The site on this T9SS type A sorting domain-containing protein poses a problem of mixed chemistry. Its strands and loops place aromatic and aliphatic side chains beside acidic and basic ones, so an antibody must cover nonpolar surface without burying charges that have no partner. Every structure and every effect on binding described here is a computational prediction, not an experimental measurement.

Target sequence: MESYAGLTENDLSKITTVPNPFVVSSRFEVGAYGLEKTIQFHFLPPKCTIRIFNISGDLIQTIEHTNETSIDTWNLQSYNGQEVAFGVYFYHVDAQGIGEHIGKMAIIK

Starting antibody Fv: VH: EVKLVESGGGLVQPGGSLSLSCAASGFKGKLLSMTWVRQPPGKALEWLALIVPIENELTTEYSASVKGRFTISRDNSQSILYLQMNALRAEDSATYYCTRLPFSFDAKDYWGQGTTLTVSS VL: DIQMTQSPASLSVSVGETVTITCRATKNFEIFLAWYQQKQGRSPQLLVYAASKLADGVPSRFSGSGSGTQFSLRINSLQSEDFGNYYCQHHNLFTATFGGGTKLEIK

Co-folded model of the target and the binder:
């Protein structure tokens, strides 16, 4: 089986998000703490497209991962720049020449 | 090479049941998002059900027209897709196709030849 | 709850003409729209995926465009083998709704 950079679709099953769930608390508020609202995707192939959907299947955000690393981030904002609601979100990873992966994550209070 | 073959169609009386199968071969990797689609004679394509792997667990969804009557499932090897159809009605008469949702990762289309269900007395 | 309105329902044209088929949705789908061709007695065949990307083996006279709620399939220099039915399909992780179809006939 030929693959992109030696990766196969089975390798995509390692993709995960951190933190999951993402817990919104006062320590994540903007201000003196300096904490960022981000979720990290780990074990990404060098290039892929990440699409984030809500439970209704609405597209919330697209992240084009092209920097040849295994990590990228989502700032919990929609493509319109709005903070996303609490709930369950799904993400789809499309790695051309390798395959796809679908995972889920949650944002809670 | 990916190949999909539907089977199990036939004649059924109203109220009856029938199970369709879709044998899949040549898929790379683990799980693929699969769907059942039907087409009554001379009419438009209609999506029925899908089965999608989310974190290695299979999630199912149904169109309103068949929810509660039809069940999509997959065998343990994930090479056979099933559609269990209960409480069949005349309007369920159609050619049934299994297919993959065309996400963009490989630019290819996979449809079988279909299997025909006729519901009549 | 997604509704797909495909137009026109039928179209009669001559070989060599350019045709445009449209698909409108009640919800913003951005890019998850596909176009299929189905000839009489055959299974559907993918023409366009992700709104604008051509499937393998599809002639370059076909093109897809659009985003959000409105999408189009354009066929330049129509050939005799292009007759048949055309369907748009919106899909996401949980639905895969087809439009009502467009019958393309030779004049």
């Amino acid at each position: 089986m030929e693959s992109y950079a030696g990766l196969t679709e089975n390798d995509l099953s390692k993709i995960t998000t951190v933190p999951n769930p993402f817990v919104v608390s006062s320590r994540f508020e903007v201000g003196a703490y300096g904490l960022e609202k981000t979720i990290q995707f780990h074990f990404l192939p060098p290039k892929c497209t990440i699409r984030i959907f809500n439970i209704s299947g609405d597209l919330i955000q697209t992240i084009e991962h092209t920097n040849e690393t295994s990590i990228d981030t989502w700032n919990l904002q929609s493509y319109n720049g709005q903070e996303v609601a609490f709930g369950v979100y799904f993400y789809h990873v499309d790695a051309q020449g390798i395959g796809e992966h679908i995972g889920k994550m949650a944002i809670i209070k | 090479e990916v190949k999909l073959v539907e089977s199990g169609g036939g004649l059924v009386q109203p109220g009856g049941s029938l199970s369709l199968s879709c044998a899949a071969s040549g898929f790379k990797g683990k799980l693929l998002s699969m769907t059942w689609v039907r087409q009554p004679p001379g009419k438009a394509l209609e999506w029925l059900a899908l089965i999608v792997p989310i974190e290695n667990e299979l999630t199912t969804e149904y169109s309103a027209s068949v929810k509660g009557r039809f069940t999509i499932s997959r065998d343990n090897s994930q090479s056979i897709l099933y559609l269990q159809m209960n409480a069949l009605r005349a309007e369920d008469s159609a050619t049934y196709y299994c297919t993959r949702l065309p996400f963009s990762f490989d630019a290819k289309d996979y449809w079988g030849q279909g299997t025909t269900l006729t519901v009549s007395s | 709850d997604i509704q797909m309105t495909q137009s026109p329902a039928s179209l009669s044209v001559s070989v060599g003409e350019t045709v445009t088929i449209t698909c409108r949705a009640t919800k913003n789908f951005e890019i998850f729209l596909a176009w299929y061709q189905q000839k009489q007695g055959r299974s559907p065949q993918l023409l366009v995926y992700a709104a604008s990307k051509l499937a393998d083996g599809v002639p370059s006279r076909f093109s897809g465009s659009g985003s959000g709620t409105q999408f189009s399939l354009r066929i330049n220099s129509l050939q005799s083998e292009d007759f048949g039915n055309y369907y748009c399909q919106h899909h996401n992780l949980f639905t895969a709704t087809f439009g009502g179809g467009t019958k393309l006939e030779i004049k």

Antibody residues are marked HC (heavy chain) or LC (light chain) and numbered sequentially along each chain; unmarked residues belong to the target. In the starting model, HC CDR2 lies along I102–K104, HC CDR3 reaches H92, G99 and E100, and the LC loops cover R51, F53, G57–L59, Y79 and F90. Each variant is compared with its parent, the best design up to that point.

## Variant 1

HC G29→K/HC F105→L is favored by the calculation and becomes the parent. HC K29, in CDR1, only grazes E9, I98 and G99. In CDR3, HC L105 gives up the ring's contact with G99 and E100 but forms a backbone hydrogen bond to D94. Nearby, HC L32 gains contact with I102. The benefit cannot be assigned to either mutation alone.

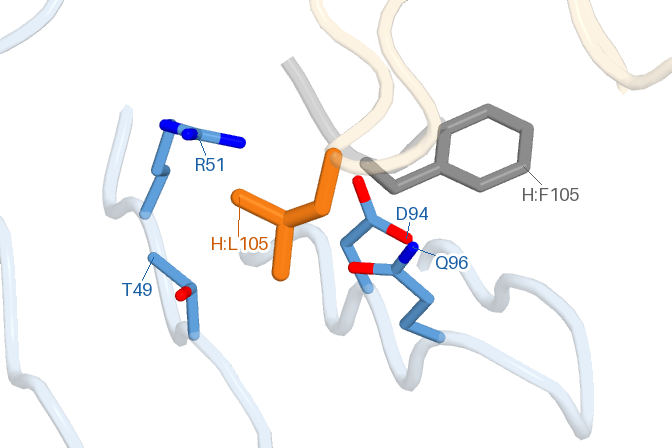
HC F105→L near R51, D94 and Q96, with the old binder laid onto the new pose; in close-ups the old side chain is gray, the new one orange and target residues blue. Here and below, any dashes link polar atoms that lie close in one sampled model; only those that persist from model to model count as bonds in the text.

## Variant 2

HC K30→S/HC I54→K scores far below the parent. No reliable complex is modelled. In the parent, HC K30 lies against E9 and bonds to it through the backbone, while HC I54 covers F90, I102 and G103. Placing a charge on that nonpolar patch is a plausible cause.

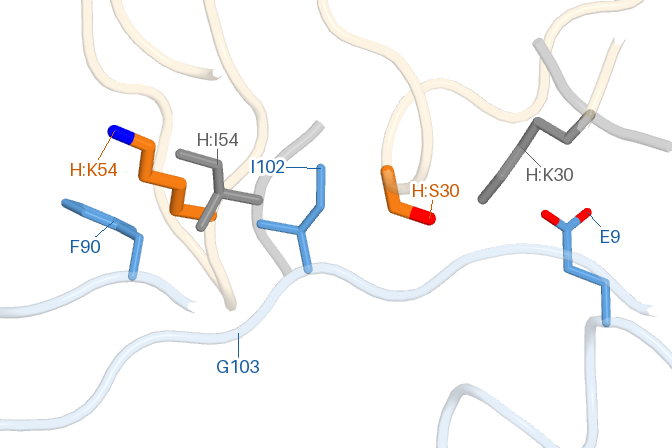
HC I54→K and HC K30→S with E9, F90, I102 and G103.

## Variant 3

With HC L32→K/HC V52→R, predicted binding is greatly reduced. The model again finds no dependable placement. HC L32 had rested against E100 and I102, with HC V52 just reaching I102. Two long cations may be hard to accommodate around this isoleucine, even with an acid nearby.

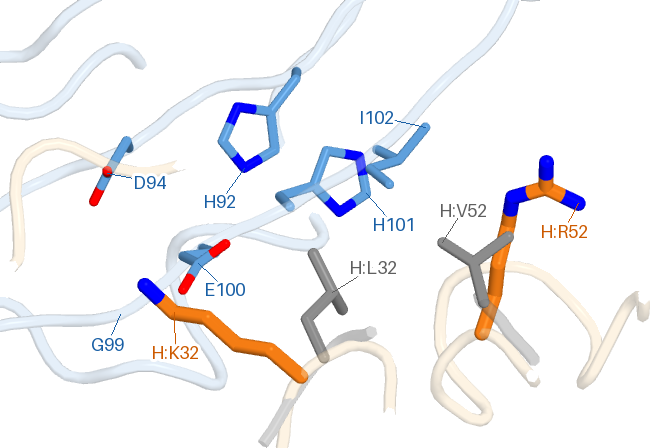
HC L32→K and HC V52→R near E100 and I102, with the variant laid onto the earlier design's pose.

## Variant 4

The calculation strongly disfavors LC F32→I/LC L93→S. The binding geometry becomes uncertain. In the parent, LC F32 meets R51 and F53, and LC L93, in CDR3, sits against F53, G57 and F90. Serine probably leaves those aromatic rings poorly covered, although the two mutations are not separated.

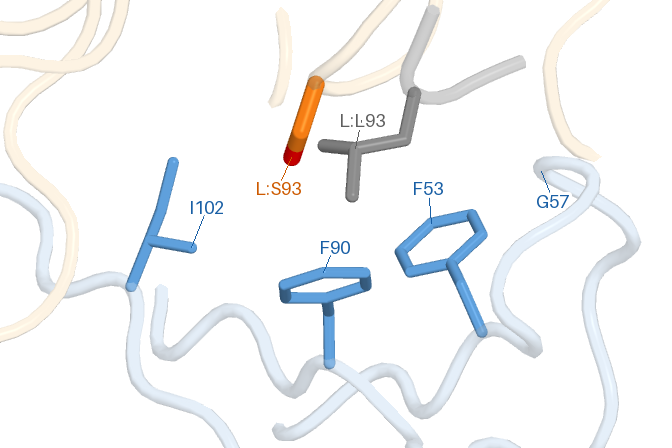
LC L93→S with F53, G57, F90 and I102.

## Variant 5

HC F103→Q/LC F94→L scores below the parent. HC F103 had contacted H92 and made a backbone hydrogen bond to R51; glutamine reaches E100 instead. LC L94 keeps F90 but loses S56 and G57, and the hydrogen bonds from LC N92 to D58 and LC L93 to G57 disappear. The ring at LC 94 may help seat CDR3 against this loop.

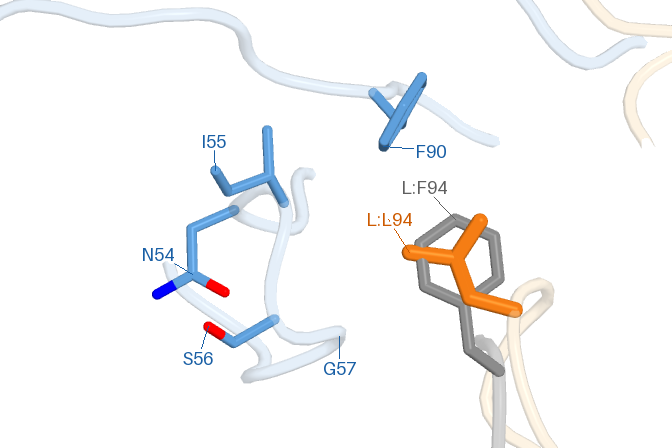
LC F94→L with S56, G57 and F90.

## Variant 6

Predicted binding is improved by LC F29→Y/LC E30→H, and both mutations are carried forward. LC Y29 makes no persistent target contact. LC H30 retains the glutamate's contact with Y79, adds a hydrogen bond to it and reaches L59. A polar ring may suit this pair of side chains better than a carboxylate does, particularly with acidic D58 nearby.

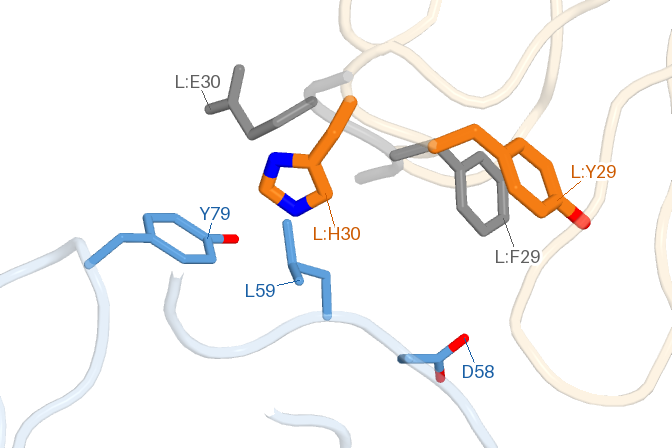
LC E30→H and LC F29→Y with D58, L59 and Y79.

## Variant 7

HC F103→Y/HC L105→F is disfavored by the calculation. HC Y103 keeps H92 but loses F53, while HC F105 retains the backbone bond to D94 and shifts its side-chain contact to G99 and E100. Elsewhere, HC L32 leaves I102 and LC H30 loses its bond to Y79. The cost may lie in these wider adjustments.

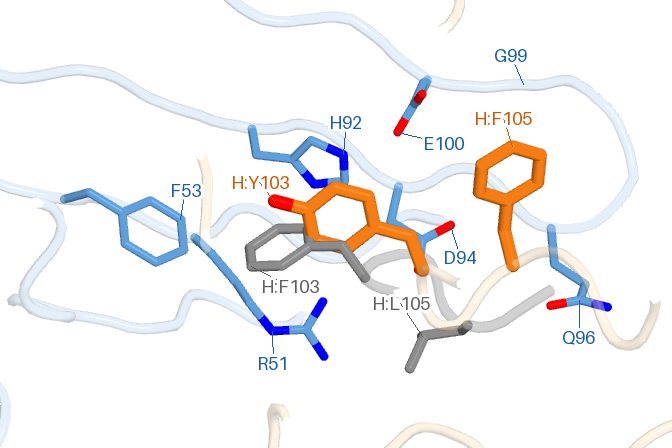
HC L105→F and HC F103→Y with F53, H92, D94, G99 and E100.

## Variant 8

HC P53→Q/HC F103→Y/LC F32→L scores above the parent and replaces it. HC Y103 now spans R51, F53 and H92, a basic and aromatic surface well matched to a phenol ring. LC L32 preserves the phenylalanine's contacts with R51, F53 and L59, and HC Q53 remains marginal to I102. HC L32 gains H101 and a backbone bond to E100, though LC H30 loses L59 and its bond to Y79. Set beside variant 7, this suggests that the tyrosine's value depends on the accompanying residues.

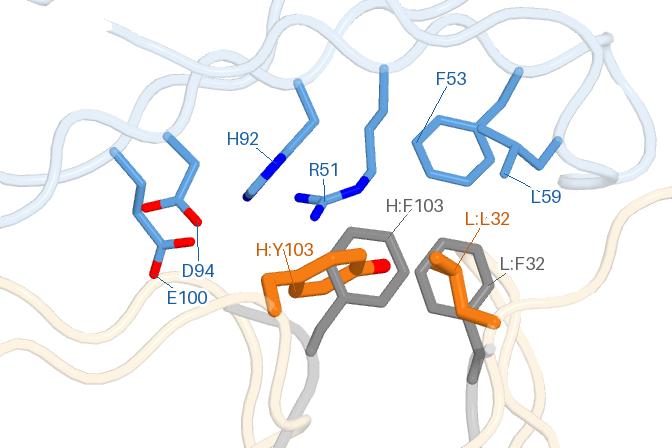
HC F103→Y and LC F32→L with R51, F53, L59 and H92.

## Variant 9

The calculation favors HC L31→Y/HC L105→F, which becomes the parent. HC 31 only brushes E100 as either residue. HC L105 had a backbone bond to Q96; HC F105 instead makes backbone bonds to D94 and G97 and lies over G99 and E100. HC Y103 also gains D94. Glycine leaves room for a flat ring to approach the strand, but variants 1 and 7 indicate that any advantage over leucine depends on context.

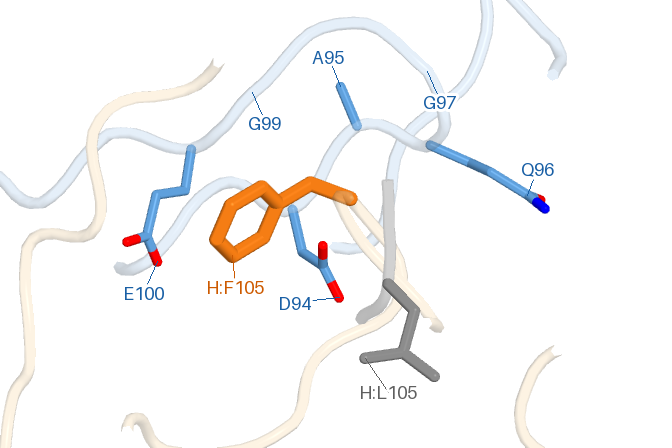
HC L105→F with D94, Q96, G97, G99 and E100, with the old binder laid onto the new pose.

## Variant 10

For HC L32→V/HC Y103→R, predicted binding is reduced. HC V32 keeps E100 and I102 but no longer reaches H101. HC R103 forms a salt bridge with E100 and a hydrogen bond to H92, yet loses the tyrosine's contact with R51. The new polar interactions may not repay the cost of desolvating a cation near another arginine.

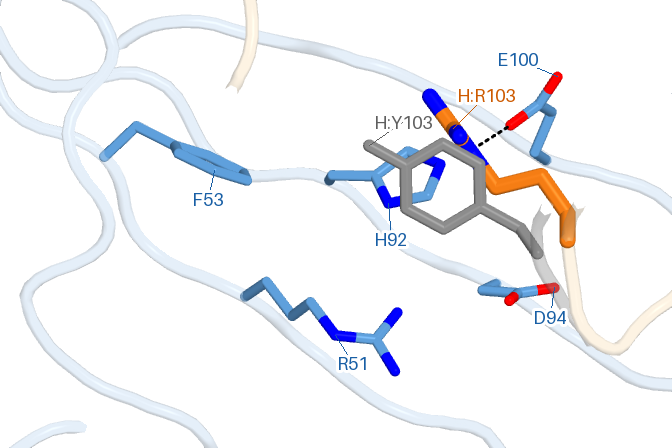
HC Y103→R with R51, H92, D94 and E100.

## Variant 11

HC L32→S/HC F105→W leaves predicted binding essentially unchanged, and the parent is retained. HC S32 loses H101 but keeps I102 and the backbone bond to E100. HC W105 adds contact with A95 and a hydrogen bond to E100 while losing the bond to G97. Gains and losses may cancel, or both positions may tolerate these substitutions.

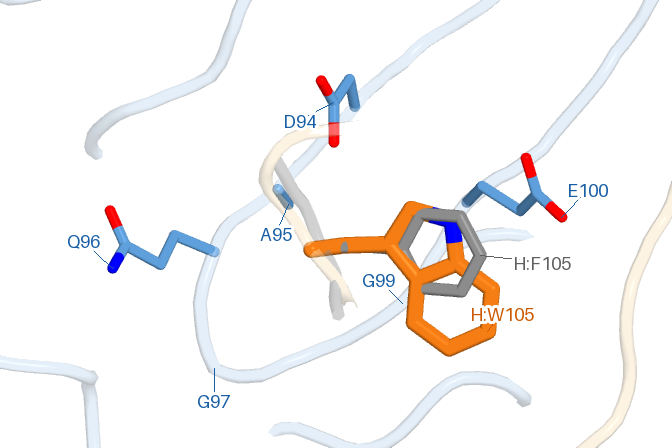
HC F105→W with D94, A95, G97, G99 and E100.

## Variant 12

LC A50→W/LC L93→Y scores far below the parent. LC W50, in CDR2, makes fuller contact with R51. LC Y93 keeps F53 and reaches H92 and I102, hydrogen-bonding to the histidine, but abandons F90 and G57, including the backbone bond. HC Y103 also loses R51. Together with variant 4, this suggests that leucine's size and shape suit LC 93, although neither variant isolates it.

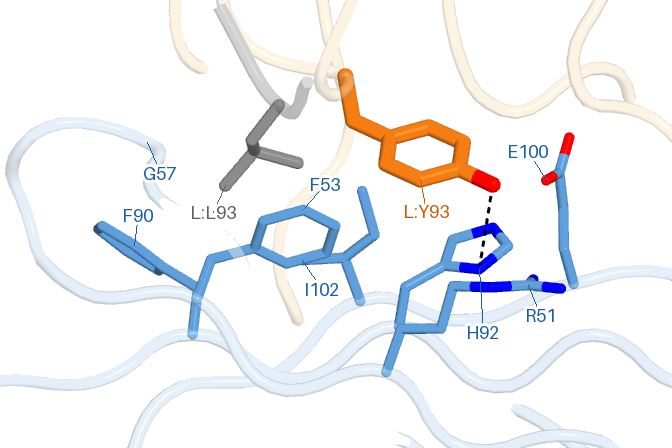
LC L93→Y with F53, G57, F90, H92 and I102.

## Variant 13

HC S104→N/LC A50→E scores about level with the parent and is not adopted. HC 104 bonds to D94 through its backbone with either side chain. LC E50 forms a salt bridge with R51, which alanine hardly reached, but also approaches the negative charge of D94. Attraction and repulsion plausibly offset each other.

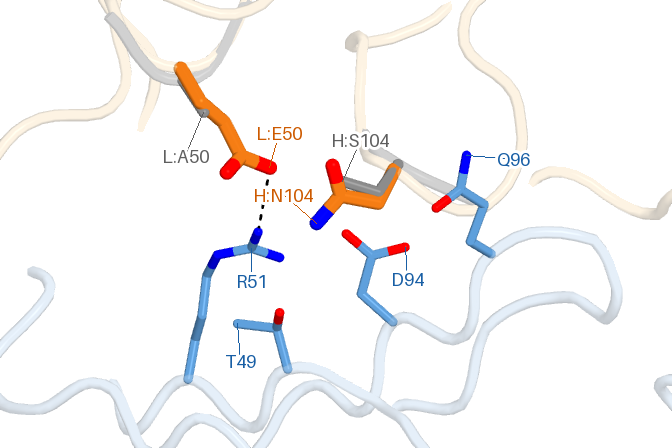
HC S104→N and LC A50→E with R51, D94 and Q96.

## Variant 14

HC I54→V/HC Y103→R/HC F105→L is disfavored by the calculation. HC V54 preserves the contacts with F90, I102 and G103, but HC R103 retains only H92. HC L105 moves from G99 and E100 to D94 and Q96, and the backbone bonds from HC 104 and HC 105 are lost. A looser HC CDR3 seems to outweigh a new salt bridge between LC K27 and D58.

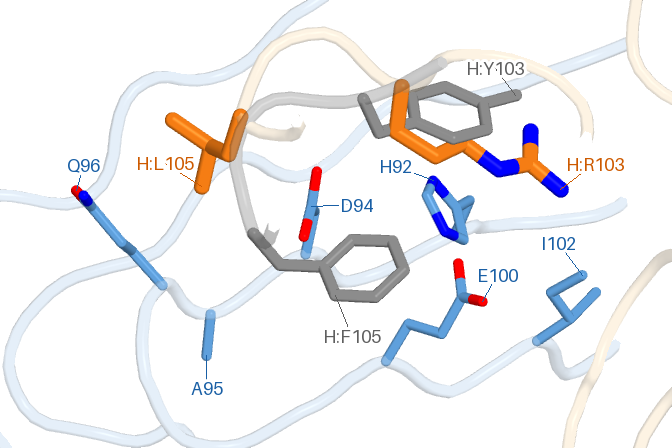
HC F105→L and HC Y103→R with H92, D94, Q96 and E100, with the old binder laid onto the new pose.

## Variant 15

Predicted binding is sharply reduced by HC S33→D/HC Y103→G/HC F105→N. No trustworthy arrangement of the complex emerges. The variant removes both rings that covered the surface from R51 and H92 to E100, and it places an acid at HC 33, close to E100. Lost shape complementarity and charge repulsion could both contribute.

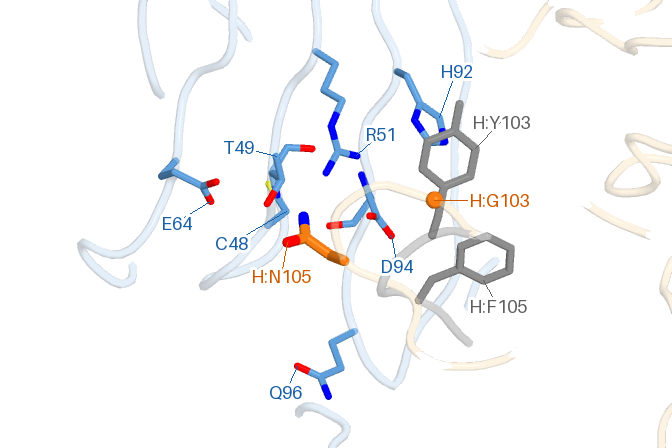
HC F105→N and HC Y103→G near R51, H92 and D94, with the variant laid onto the earlier design's pose.

## Variant 16

HC I54→F/HC E57→Q scores below the parent. HC F54 keeps F90 and I102 but loses G103, and HC Q57 cannot maintain the salt bridge to K104. Between them, HC E55 loses its hydrogen bonds to the backbone of I102 and K104. The bulkier ring, the missing charge or both may pull CDR2 away from this strand.

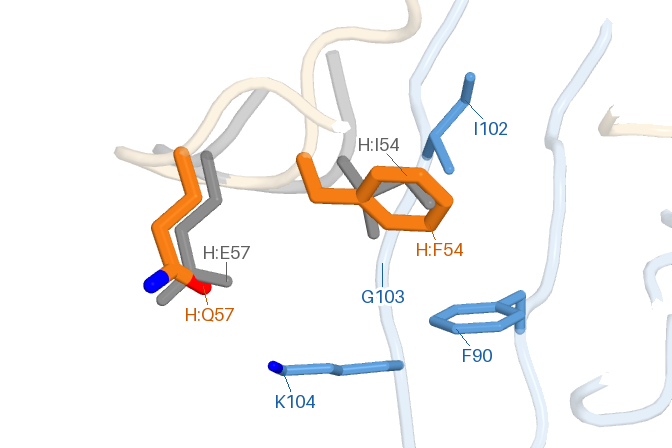
HC I54→F and HC E57→Q with F90, I102, G103 and K104.

## Variant 17

HC F105→W/LC L32→F is strongly disfavored by the calculation. Locally, both residues gain contacts: HC W105 extends over D94 and A95 while keeping its backbone bonds, and LC F32 adds F53 to R51. HC Y103, however, loses R51 and D94. Since tryptophan was tolerated in variant 11 and LC F32 occurred in earlier parents, the combination may crowd the tyrosine, though the contacts do not fully explain so large a drop.

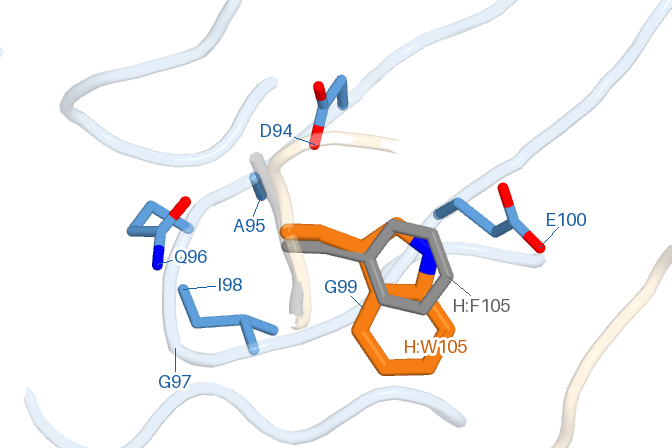
HC F105→W with D94, A95, G97, G99 and E100.

## The resulting design

Variant 9 is the best design overall, with a confidently modelled interface and predicted binding far above that of the starting antibody. It carries HC G29→K/HC L31→Y/HC P53→Q/HC F103→Y and LC F29→Y/LC E30→H/LC F32→L, while HC 105 has returned to phenylalanine.

Final sequence: VH: EVKLVESGGGLVQPGGSLSLSCAASGFKKKYLSMTWVRQPPGKALEWLALIVQIENELTTEYSASVKGRFTISRDNSQSILYLQMNALRAEDSATYYCTRLPYSFDAKDYWGQGTTLTVSS VL: DIQMTQSPASLSVSVGETVTITCRATKNYHILLAWYQQKQGRSPQLLVYAASKLADGVPSRFSGSGSGTQFSLRINSLQSEDFGNYYCQHHNLFTATFGGGTKLEIK

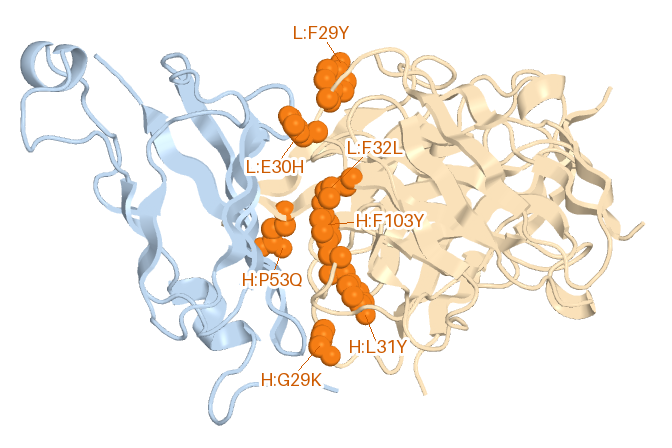
The whole final complex, with the target pale blue, the binder pale orange and side chains that differ from the start as orange spheres.

## What the target wants

Because every variant combines mutations, preferences at single positions remain inferences. The predictions favor moderately sized nonpolar side chains over F53, F90 and I102: leucine at LC 93, isoleucine at HC 54 and phenylalanine at LC 94. Leucine at HC 32 also covers I102, although serine can be tolerated there.

In HC CDR3, they favor tyrosine at HC 103 against R51, H92 and D94, with leucine beside it at LC 32. Phenylalanine at HC 105 suits G99 and E100 in this setting, though leucine served in earlier parents. Around the edge, the favored design has histidine at LC 30 against Y79 and glutamate at HC 57 opposite K104. It also keeps hydrogen bonds from HC E55 to the I102–K104 backbone, from the HC CDR3 backbone to D94 and G97, and from LC CDR3 to G57 and D58.

The calculations argue against new cations around F90 and I102, nonaromatic residues at HC 103, serine or tyrosine at LC 93, and enlarging HC 105 and LC 32 together. An added salt bridge or a larger ring offers no predicted benefit when it meets a like charge or displaces existing contacts.